# Designing an antibody Fv against a putative signal transducing protein from Gudongella

Target sequence: MDDKLELVALTEVENEFVLGIVTAILKDNGIPFIIKNKGSGGYMRIVTGSSPYGSSIMVEKSMLERARELITPLIEE

Starting Fv: VH: QVQLVQSGSELKKPGASVKVSCKASGYIFTDSVLHWVRQAPGQGLEWMGWIIPKTGKTTYADDFKGRFVFSLDTSVSTAYLQISSLKAEDTAVYYCARDNLKKLTFPYWGQGTLVTVSS VL: DIVMTQSPLSLPVTPGEPASISCKSSQSLLSEDQLIKSLAWYLQKPGQSPQLLIYWGSNRASGVPDRFSGSGSGTDFTLKISRVEAEDVGVYYCKQTNGMVAFGQGTKLEIK

Backbone model:
Amino acid sequence: MDDKLELVALTEVENEFVLGIVTAILKDNGIPFIIKNKGSGGYMRIVTGSSPYGSSIMVEKSMLERARELITPLIEE
Amino acid sequence: QVQLVQSGSELKKPGASVKVSCKASGYIFTDSVLHWVRQAPGQGLEWMGWIIPKTGKTTYADDFKGRFVFSLDTSVSTAYLQISSLKAEDTAVYYCARDNLKKLTFPYWGQGTLVTVSS
Amino acid sequence: DIVMTQSPLSLPVTPGEPASISCKSSQSLLSEDQLIKSLAWYLQKPGQSPQLLIYWGSNRASGVPDRFSGSGSGTDFTLKISRVEAEDVGVYYCKQTNGMVAFGQGTKLEIK
């Protein structure tokens, strides 16, 4: 049996402001995440402003629906 | 309909404290981020920072780190701005605003609270 | 932090004439897909709270007349009013929302 951690995309963000809010909520709720920068094949944080390639916030698959319940009301209509 | 109703105007002396309230209605209070914005008389809008009702986490713009404290009472869907050690230059209208994170806008604003600091 | 610089700061206009307001950001506001997503415009009429006019650089908010239009080129943004009406009087602000939020200084539009 394969016990590998399965990471899935929770949301895509191109904006550092939104990234900060989403990650603060996930951290406060104990939902582990990683930030994967699109276009470079890994995590990267742009220190000079918004990322030109955007970022994917990745969570473990079993946490996805809980993470969506917390985030979706904030980032969708 | 979304509403943000702020507390009434305040007249204070230097060195006092003030607490401005912003009561939200017409939406689920924890489904938003709230912002505070200052406008000194005859001046432009200054973003002060945000608070996340879902977590209580805050961020302050650099000029507002210190005497300015954001807080919440989620049981009454109310956000607060407290200003301590008031100075004359704190005289301003203080707005709360609810964001829309998808559009990156402030579509809803409170009516503003005038705080006047004079001796 | 991104600084927003508006010009002019005061804009007297004859009714029925066009008006143009400029806003410049200290850093590009272009997204990965070459769109402006973090730039909005607000009008604050005398004695009122600010109201949203334009989001994403060029999209009119609900109820905003089509005489208002926005455009931009990454760091240079323009709000145009094709024919100024008396009800357009007030202070116009651009706002960016990348990391920290910043407003421009405001442009006071008035009837001359």

The site is largely helical. The target's Phe17, Ile21, Ile25, Leu70 and Leu74 form a hydrophobic surface facing the heavy chain, while the light chain meets a polar loop at Glu14 and Asn15 and also reaches Phe17.

Binder residues carry H: for heavy or L: for light, and target residues have no prefix. Numbering is sequential along each chain. All structures and outcomes here come from computation, with nothing measured. Each trial is compared with the parent sequence, the best design so far.

## Trial 1: glutamine in place of H:Leu101, leucine in place of H:Lys103, aspartate in place of L:Ser31, serine in place of L:Gly99

H:Leu101 in CDR-H3 rests against Phe17, Ile21, Leu74 and Ile75. H:Lys103 grazes Glu77, L:Ser31 grazes Glu14, and L:Gly99 brushes Glu16 and Phe17. Do these replacements damage binding?

Prediction: They do; binding suffers greatly, and the parent sequence stays.

No reliable pose emerges. Putting polar glutamine into a hydrophobic patch is a plausible cause, though the other replacements may contribute.

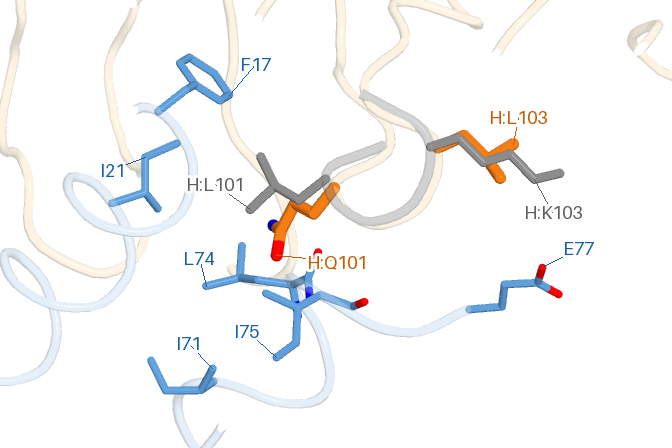
Glutamine in place of H:Leu101 and leucine in place of H:Lys103, overlaid on the parent's pose, with old side chains gray, new ones orange and target Phe17, Ile21, Leu74 and Glu77 blue. These views use one predicted model apiece and draw its polar contacts as dashes; the text follows the consensus of the predictions, so the two can differ.

## Trial 2: aspartate in place of L:Leu29

L:Leu29 in CDR-L1 makes no lasting target contact. Could aspartate boost affinity?

Prediction: Yes, it likely boosts binding. L:Asp29 is carried forward.

The aspartate has no steady contact either, but L:Gln34 now meets Pro52 and hydrogen-bonds to the backbones of Glu14 and Ser51. L:Glu32 loses its unfavourable closeness to Glu14 and its Tyr53 contact, and L:Val101 leaves Phe17. The benefit appears indirect, perhaps a rearrangement of the loop in this particular sequence.

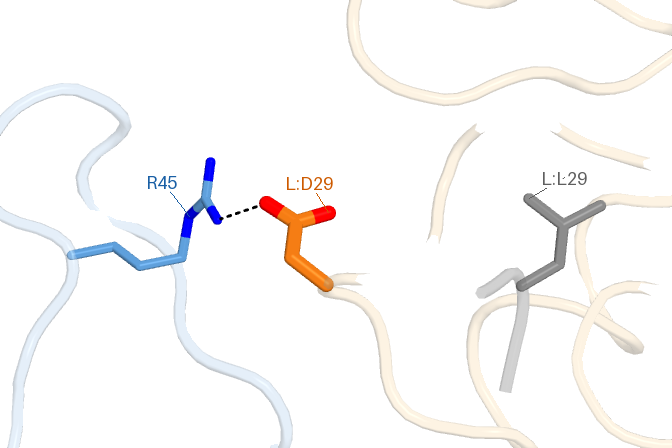
Aspartate in place of L:Leu29, with target Arg45 and the old binder overlaid on the new pose.

## Trial 3: methionine in place of H:Trp50, arginine in place of H:Lys57, asparagine in place of H:Leu104, histidine in place of L:Asp33

In CDR-H2, H:Trp50 covers Phe17 and Ile21, and H:Lys57 meets Ala24. H:Leu104 lies against Asn15, and L:Asp33 sits near the similarly charged Glu14. Could this set give a tighter hold?

Prediction: No, a looser hold. The set is dropped.

H:Met50 and H:Arg57 keep the same partners, H:Asn104 hydrogen-bonds to Asn15, and L:His33 skims Glu14 and Pro52. However, H:Ile52 loses Ile21, H:Leu101 loses Phe17, and L:Thr97 loses its backbone hydrogen bond to Asn15. These losses may outweigh the new bond.

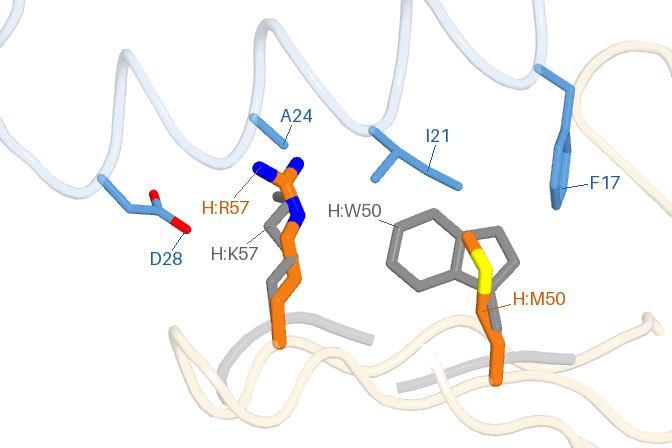
Methionine in place of H:Trp50 and arginine in place of H:Lys57, with target Phe17, Ile21, Ala24 and Asp28.

## Trial 4: glutamate in place of L:Asp33

L:Asp33 in CDR-L1 holds a negative charge near Glu14. Would the longer acid be a gain or a loss for binding?

Prediction: Neither one. The parent sequence stays.

Glutamate leaves the same charge near Glu14, so any repulsion probably persists.

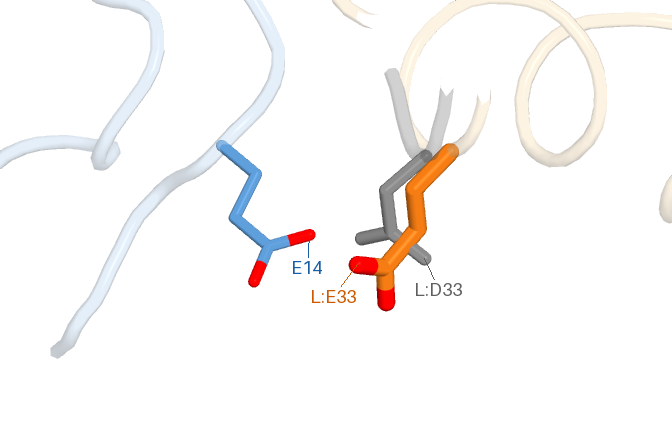
Glutamate in place of L:Asp33, with target Glu14.

## Trial 5: lysine in place of L:Gly99

L:Gly99 in CDR-L3 only brushes Glu16 and Phe17. In which direction does lysine push binding?

Prediction: Upward. L:Lys99 joins the parent sequence.

Lysine lies against Glu16, although L:Asn98 loses a hydrogen bond to that residue's backbone. A long, positive side chain plausibly suits this acidic neighbour by adding contact that glycine cannot, even with no salt bridge seen.

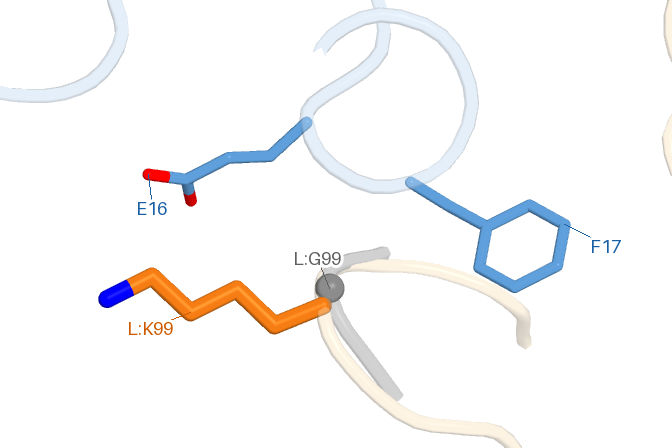
Lysine in place of L:Gly99, with target Glu16 and Phe17.

## Trial 6: alanine in place of H:Ser32

H:Ser32 in CDR-H1 makes glancing contact with Leu74. What's the verdict on alanine?

Prediction: Neutral. Binding is about the same, and serine stays.

Alanine touches Leu74 just as lightly, suggesting that the hydroxyl contributes little.

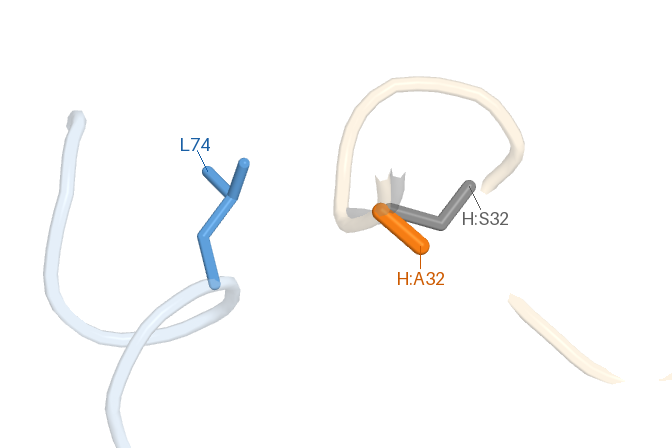
Alanine in place of H:Ser32, with target Leu74.

## Trial 7: leucine in place of L:Ile36

L:Ile36 in CDR-L1 has no consistent target partner. Does leucine damage binding?

Prediction: It doesn't; binding is stable. The parent sequence stays.

Leucine finds no partner either, and exchanging similar hydrophobic residues here probably disturbs little.

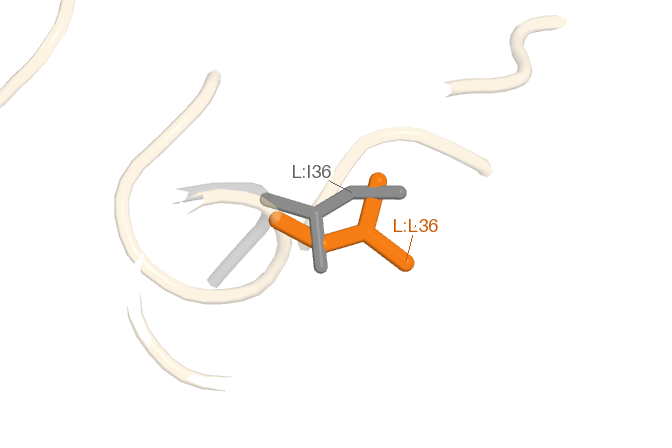
Leucine in place of L:Ile36, with no target residue near enough to draw.

## Trial 8: glycine in place of H:Asp31, glutamate in place of H:Asp99, glycine in place of H:Asn100, isoleucine in place of H:Leu104

H:Asp31 rests on Pro73. In CDR-H3, H:Asp99 grazes Phe17, H:Asn100 grazes Glu77, and H:Leu104 lies against Asn15. Could these replacements boost affinity?

Prediction: No, they likely reduce binding sharply. None is kept.

The pose is too uncertain to read contacts from. Two glycines may loosen the loops, but no single replacement can be blamed.

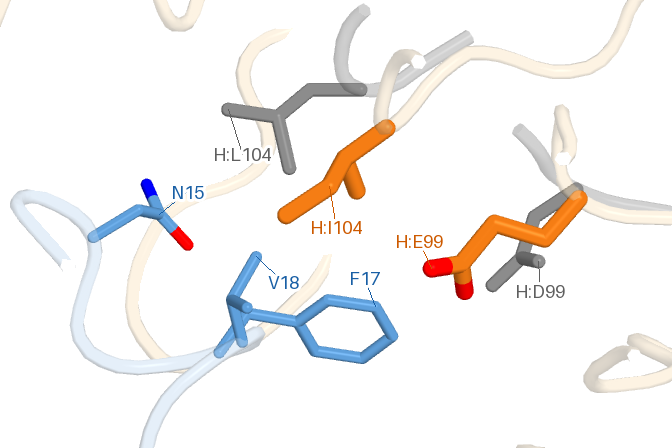
Isoleucine in place of H:Leu104 and glutamate in place of H:Asp99, overlaid on the parent's pose, with target Asn15, Phe17 and Val18.

## Trial 9: alanine in place of H:Ile52

H:Ile52 in CDR-H2 spans Ile21 and Ile25, one helical turn apart. Could alanine give a tighter hold?

Prediction: No, a looser hold. Isoleucine stays.

Alanine keeps neither contact. Its methyl group is presumably too short to cover this hydrophobic face of the helix.

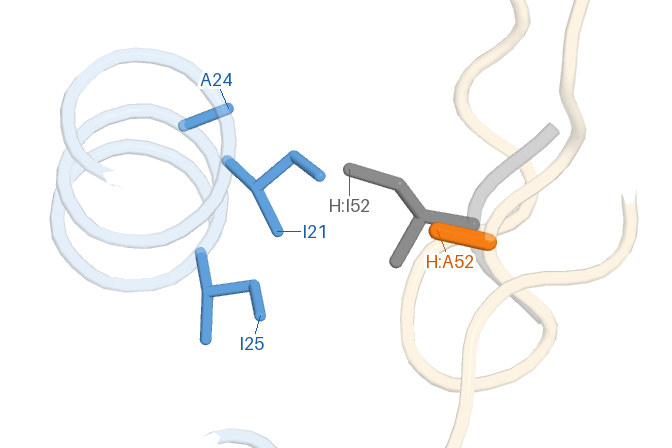
Alanine in place of H:Ile52, with target Ile21, Ala24 and Ile25.

## Trial 10: alanine in place of H:Ser32, proline in place of H:Thr58, methionine in place of H:Leu101, glutamate in place of L:Asp33

H:Ser32 skims Leu74, H:Thr58 in CDR-H2 has no steady partner, H:Leu101 contacts Phe17, Ile21 and Leu74, and L:Asp33 is near Glu14. Would this set be a gain or a loss for binding?

Prediction: A gain. All four replacements are carried forward.

H:Met101 keeps leucine's partners and adds Val18, while H:Asp99 settles against Phe17. Contacts at the other replaced positions are unchanged. Flexible methionine may fit the hydrophobic patch better, and proline may stiffen its loop. H:Ala32 and L:Glu33 are each neutral alone, but neither methionine nor proline is isolated.

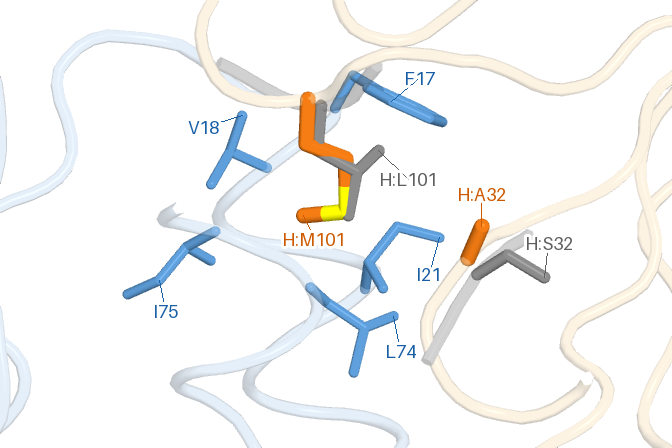
Methionine in place of H:Leu101 and alanine in place of H:Ser32, with target Phe17, Val18, Ile21 and Leu74.

## Trial 11: leucine in place of H:Asp31

H:Asp31 in CDR-H1 sits against Pro73. In which direction does leucine push binding?

Prediction: Downward. Aspartate stays.

Leucine still meets Pro73, but H:Lys54 loses its hydrogen bond to the Leu70 backbone. The aspartate may help position that lysine, a role a nonpolar side chain would fill poorly.

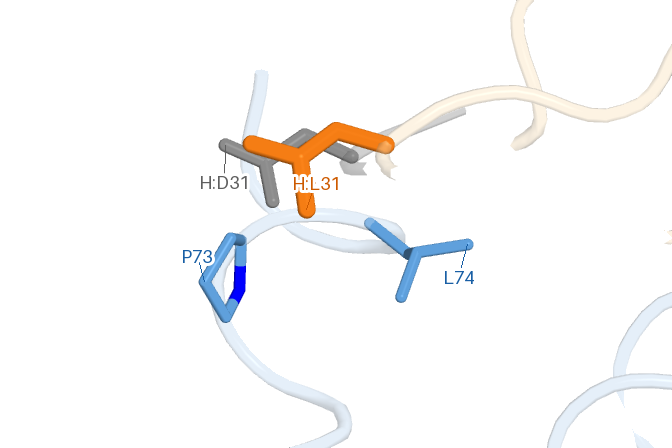
Leucine in place of H:Asp31, with target Pro73 and Leu74.

## Trial 12: histidine in place of L:Thr97

L:Thr97 in CDR-L3 contacts Phe17 and hydrogen-bonds to Asn15 through its own backbone. What's the verdict on histidine?

Prediction: Neutral. Binding is essentially unchanged, and threonine stays.

Histidine preserves both interactions. L:Asn98 trades a backbone hydrogen bond with Phe17 for a bond to Asn15, which may be an even exchange.

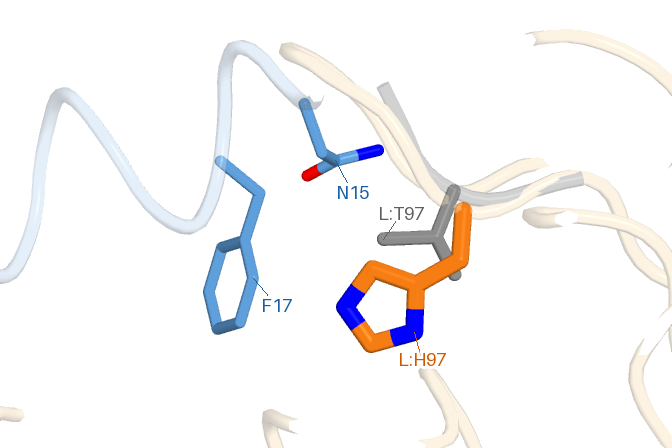
Histidine in place of L:Thr97, with target Asn15 and Phe17.

## Trial 13: threonine in place of H:Ile28, arginine in place of H:Lys54, leucine in place of H:Met101, isoleucine in place of L:Gln34

H:Ile28 has no regular partner. H:Lys54 contacts Ile25, Leu70 and Leu74 and bonds to the Leu70 backbone. H:Met101 covers Phe17, Val18, Ile21 and Leu74. L:Gln34 rests on Pro52 and hydrogen-bonds to the backbones of Glu14, Ser51 and Pro52. Does this set damage binding?

Prediction: It does; binding suffers. The set is dropped.

H:Arg54 keeps the packing without the hydrogen bond, H:Leu101 misses Val18, and H:Asp99 loses Phe17. L:Ile34, whose side chain cannot hydrogen-bond, meets Tyr53 instead. Together these losses probably outweigh any relief from L:Glu33 no longer lying near Glu14.

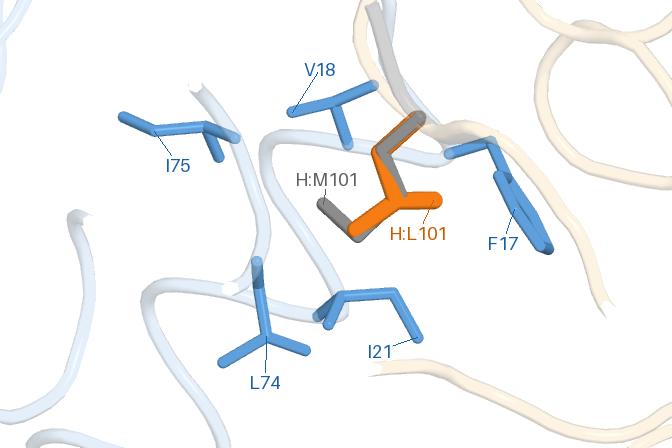
Leucine in place of H:Met101, with target Phe17, Val18, Ile21 and Leu74.

## Trial 14: leucine in place of L:Asp29

L:Asp29 now lightly brushes Ser50 and Pro52. Could restoring leucine boost affinity?

Prediction: No, binding likely stays level. Aspartate remains.

Leucine makes no steady contact, H:Met101 loses Phe17, and L:Gln34 loses its bond to Pro52 while keeping the others. The contacts do not fully explain why this position matters in trial 2 and not here; its effect may depend on the surrounding sequence.

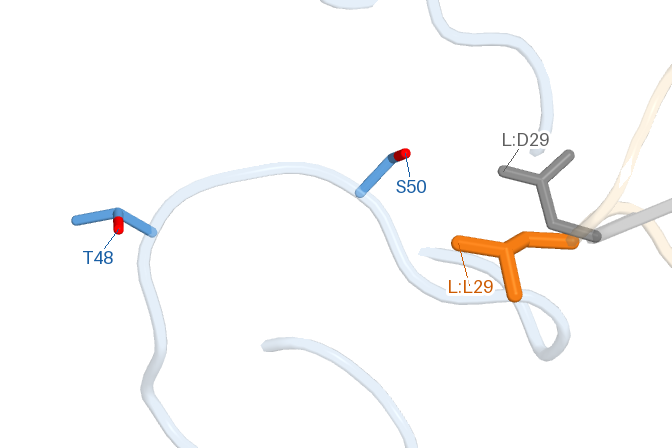
Leucine in place of L:Asp29, with target Thr48 and Ser50.

## Trial 15: isoleucine in place of L:Ser31

L:Ser31 in CDR-L1 just reaches Pro52. Could isoleucine give a tighter hold?

Prediction: No, the hold stays similar. Serine remains.

Isoleucine also only grazes Pro52, so its extra hydrophobic bulk apparently goes unused.

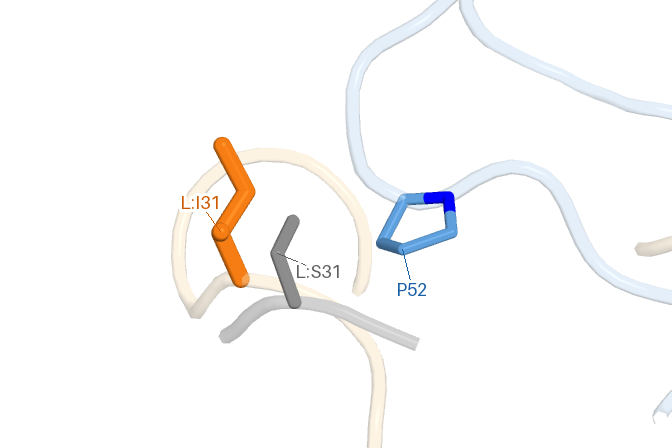
Isoleucine in place of L:Ser31, with target Pro52.

## Trial 16: leucine in place of H:Lys54, threonine in place of H:Leu104, leucine in place of L:Thr97, tyrosine in place of L:Lys99

H:Lys54 spans Ile25, Leu70 and Leu74, H:Leu104 meets Asn15, L:Thr97 engages Asn15 and Phe17, and L:Lys99 lies against Glu16. Would this set be a gain or a loss for binding?

Prediction: A loss. The parent sequence stays.

H:Leu54 retains only Ile25, giving up the Leu70 hydrogen bond. H:Thr104 scarcely reaches Asn15, L:Leu97 keeps Phe17 but loses the Asn15 bond, and L:Tyr99 still meets Glu16. Reduced contact around both Leu70 and Asn15 is a likely cause.

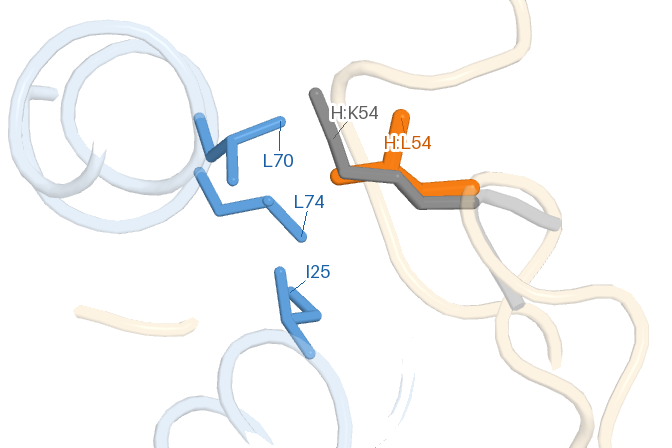
Leucine in place of H:Lys54, with target Ile25, Leu70 and Leu74.

## Trial 17: aspartate in place of both H:Ala32 and H:Leu104, arginine in place of L:Lys37, valine in place of L:Thr97

H:Ala32 skims Leu74, H:Leu104 rests on Asn15, L:Lys37 forms a salt bridge with Glu14, and L:Thr97 engages Asn15 and Phe17. In which direction does this set push binding?

Prediction: Steeply downward. Nothing is kept.

The model gives no dependable pose. New acids beside a hydrophobic patch on an acidic target may be costly, and arginine may disturb the salt bridge, but these effects cannot be separated.

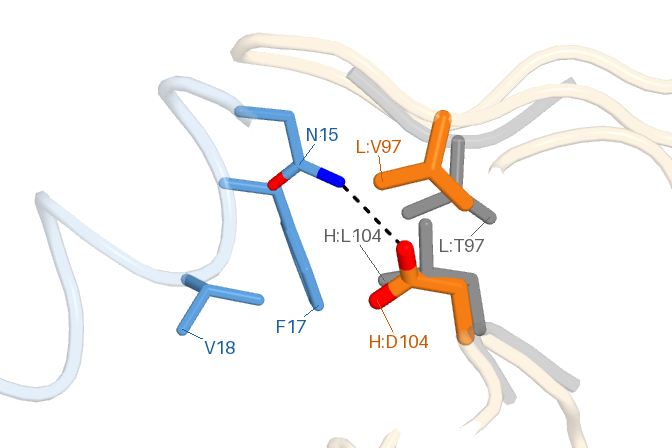
Aspartate in place of H:Leu104 and valine in place of L:Thr97, with target Asn15, Phe17 and Val18.

## Trial 18: valine in place of L:Thr97

L:Thr97 touches Phe17, and its backbone bonds to Asn15. What's the verdict on valine alone?

Prediction: Neutral. Binding holds steady, and threonine stays.

Similarly shaped valine keeps both interactions, and L:Asn98 gains contact with Glu16. The hydroxyl seems dispensable, and valine alone is unlikely to explain trial 17.

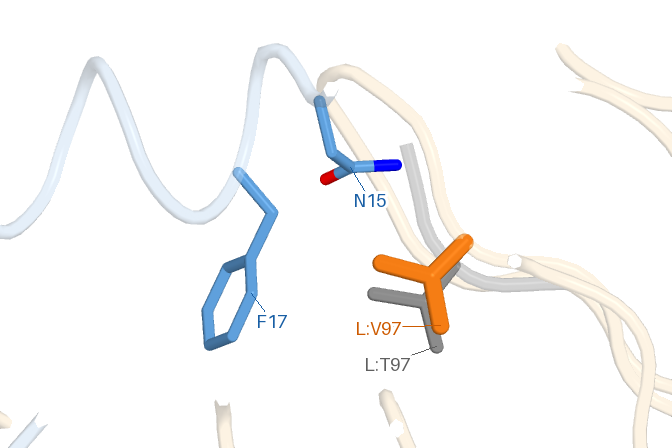
Valine in place of L:Thr97, with target Asn15 and Phe17.

## The final design

The best design comes from trial 10. It differs from the start by H:Ala32, H:Pro58, H:Met101, L:Asp29, L:Glu33 and L:Lys99, and is predicted to bind far better, with a confidently modelled interface.

Final Fv: VH: QVQLVQSGSELKKPGASVKVSCKASGYIFTDAVLHWVRQAPGQGLEWMGWIIPKTGKPTYADDFKGRFVFSLDTSVSTAYLQISSLKAEDTAVYYCARDNMKKLTFPYWGQGTLVTVSS VL: DIVMTQSPLSLPVTPGEPASISCKSSQSDLSEEQLIKSLAWYLQKPGQSPQLLIYWGSNRASGVPDRFSGSGSGTDFTLKISRVEAEDVGVYYCKQTNKMVAFGQGTKLEIK

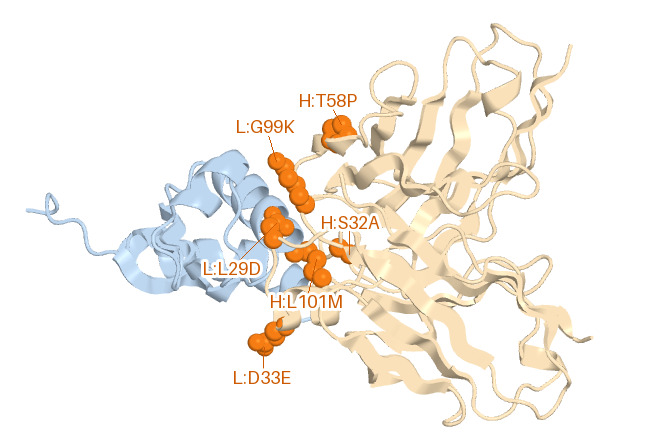
The whole final complex, with the target pale blue, the binder pale orange and side chains that differ from the start as orange spheres.

## What this target wants from a binder

The predictions favour substantial hydrophobic side chains over the helices: H:Trp50 on Phe17 and Ile21, H:Ile52 on Ile21 and Ile25, and H:Met101 across Phe17, Val18, Ile21 and Leu74. Of these, only H:Ile52 is tested alone. Alongside them, H:Lys54 offers both a long chain for packing and an amine for the Leu70 backbone, possibly supported by H:Asp31.

At the acidic edges, the favoured design uses lysines: L:Lys37 and H:Lys57 form salt bridges with Glu14 and Asp28, respectively, and L:Lys99 lies against Glu16. Polar L:Gln34 bonds to the target's loop backbones, while H:Leu104 and the backbone of L:Thr97 hold Asn15. Histidine and valine are tolerated in place of that threonine.

The predictions argue against shrinking H:Ile52 to alanine or putting leucine in place of H:Asp31. Less certainly, because the evidence comes from combined replacements, they also discourage polar residues in place of H:Met101 or H:Leu104, extra glycines in the heavy-chain loops, and losing the hydrogen bonds of H:Lys54 and L:Gln34.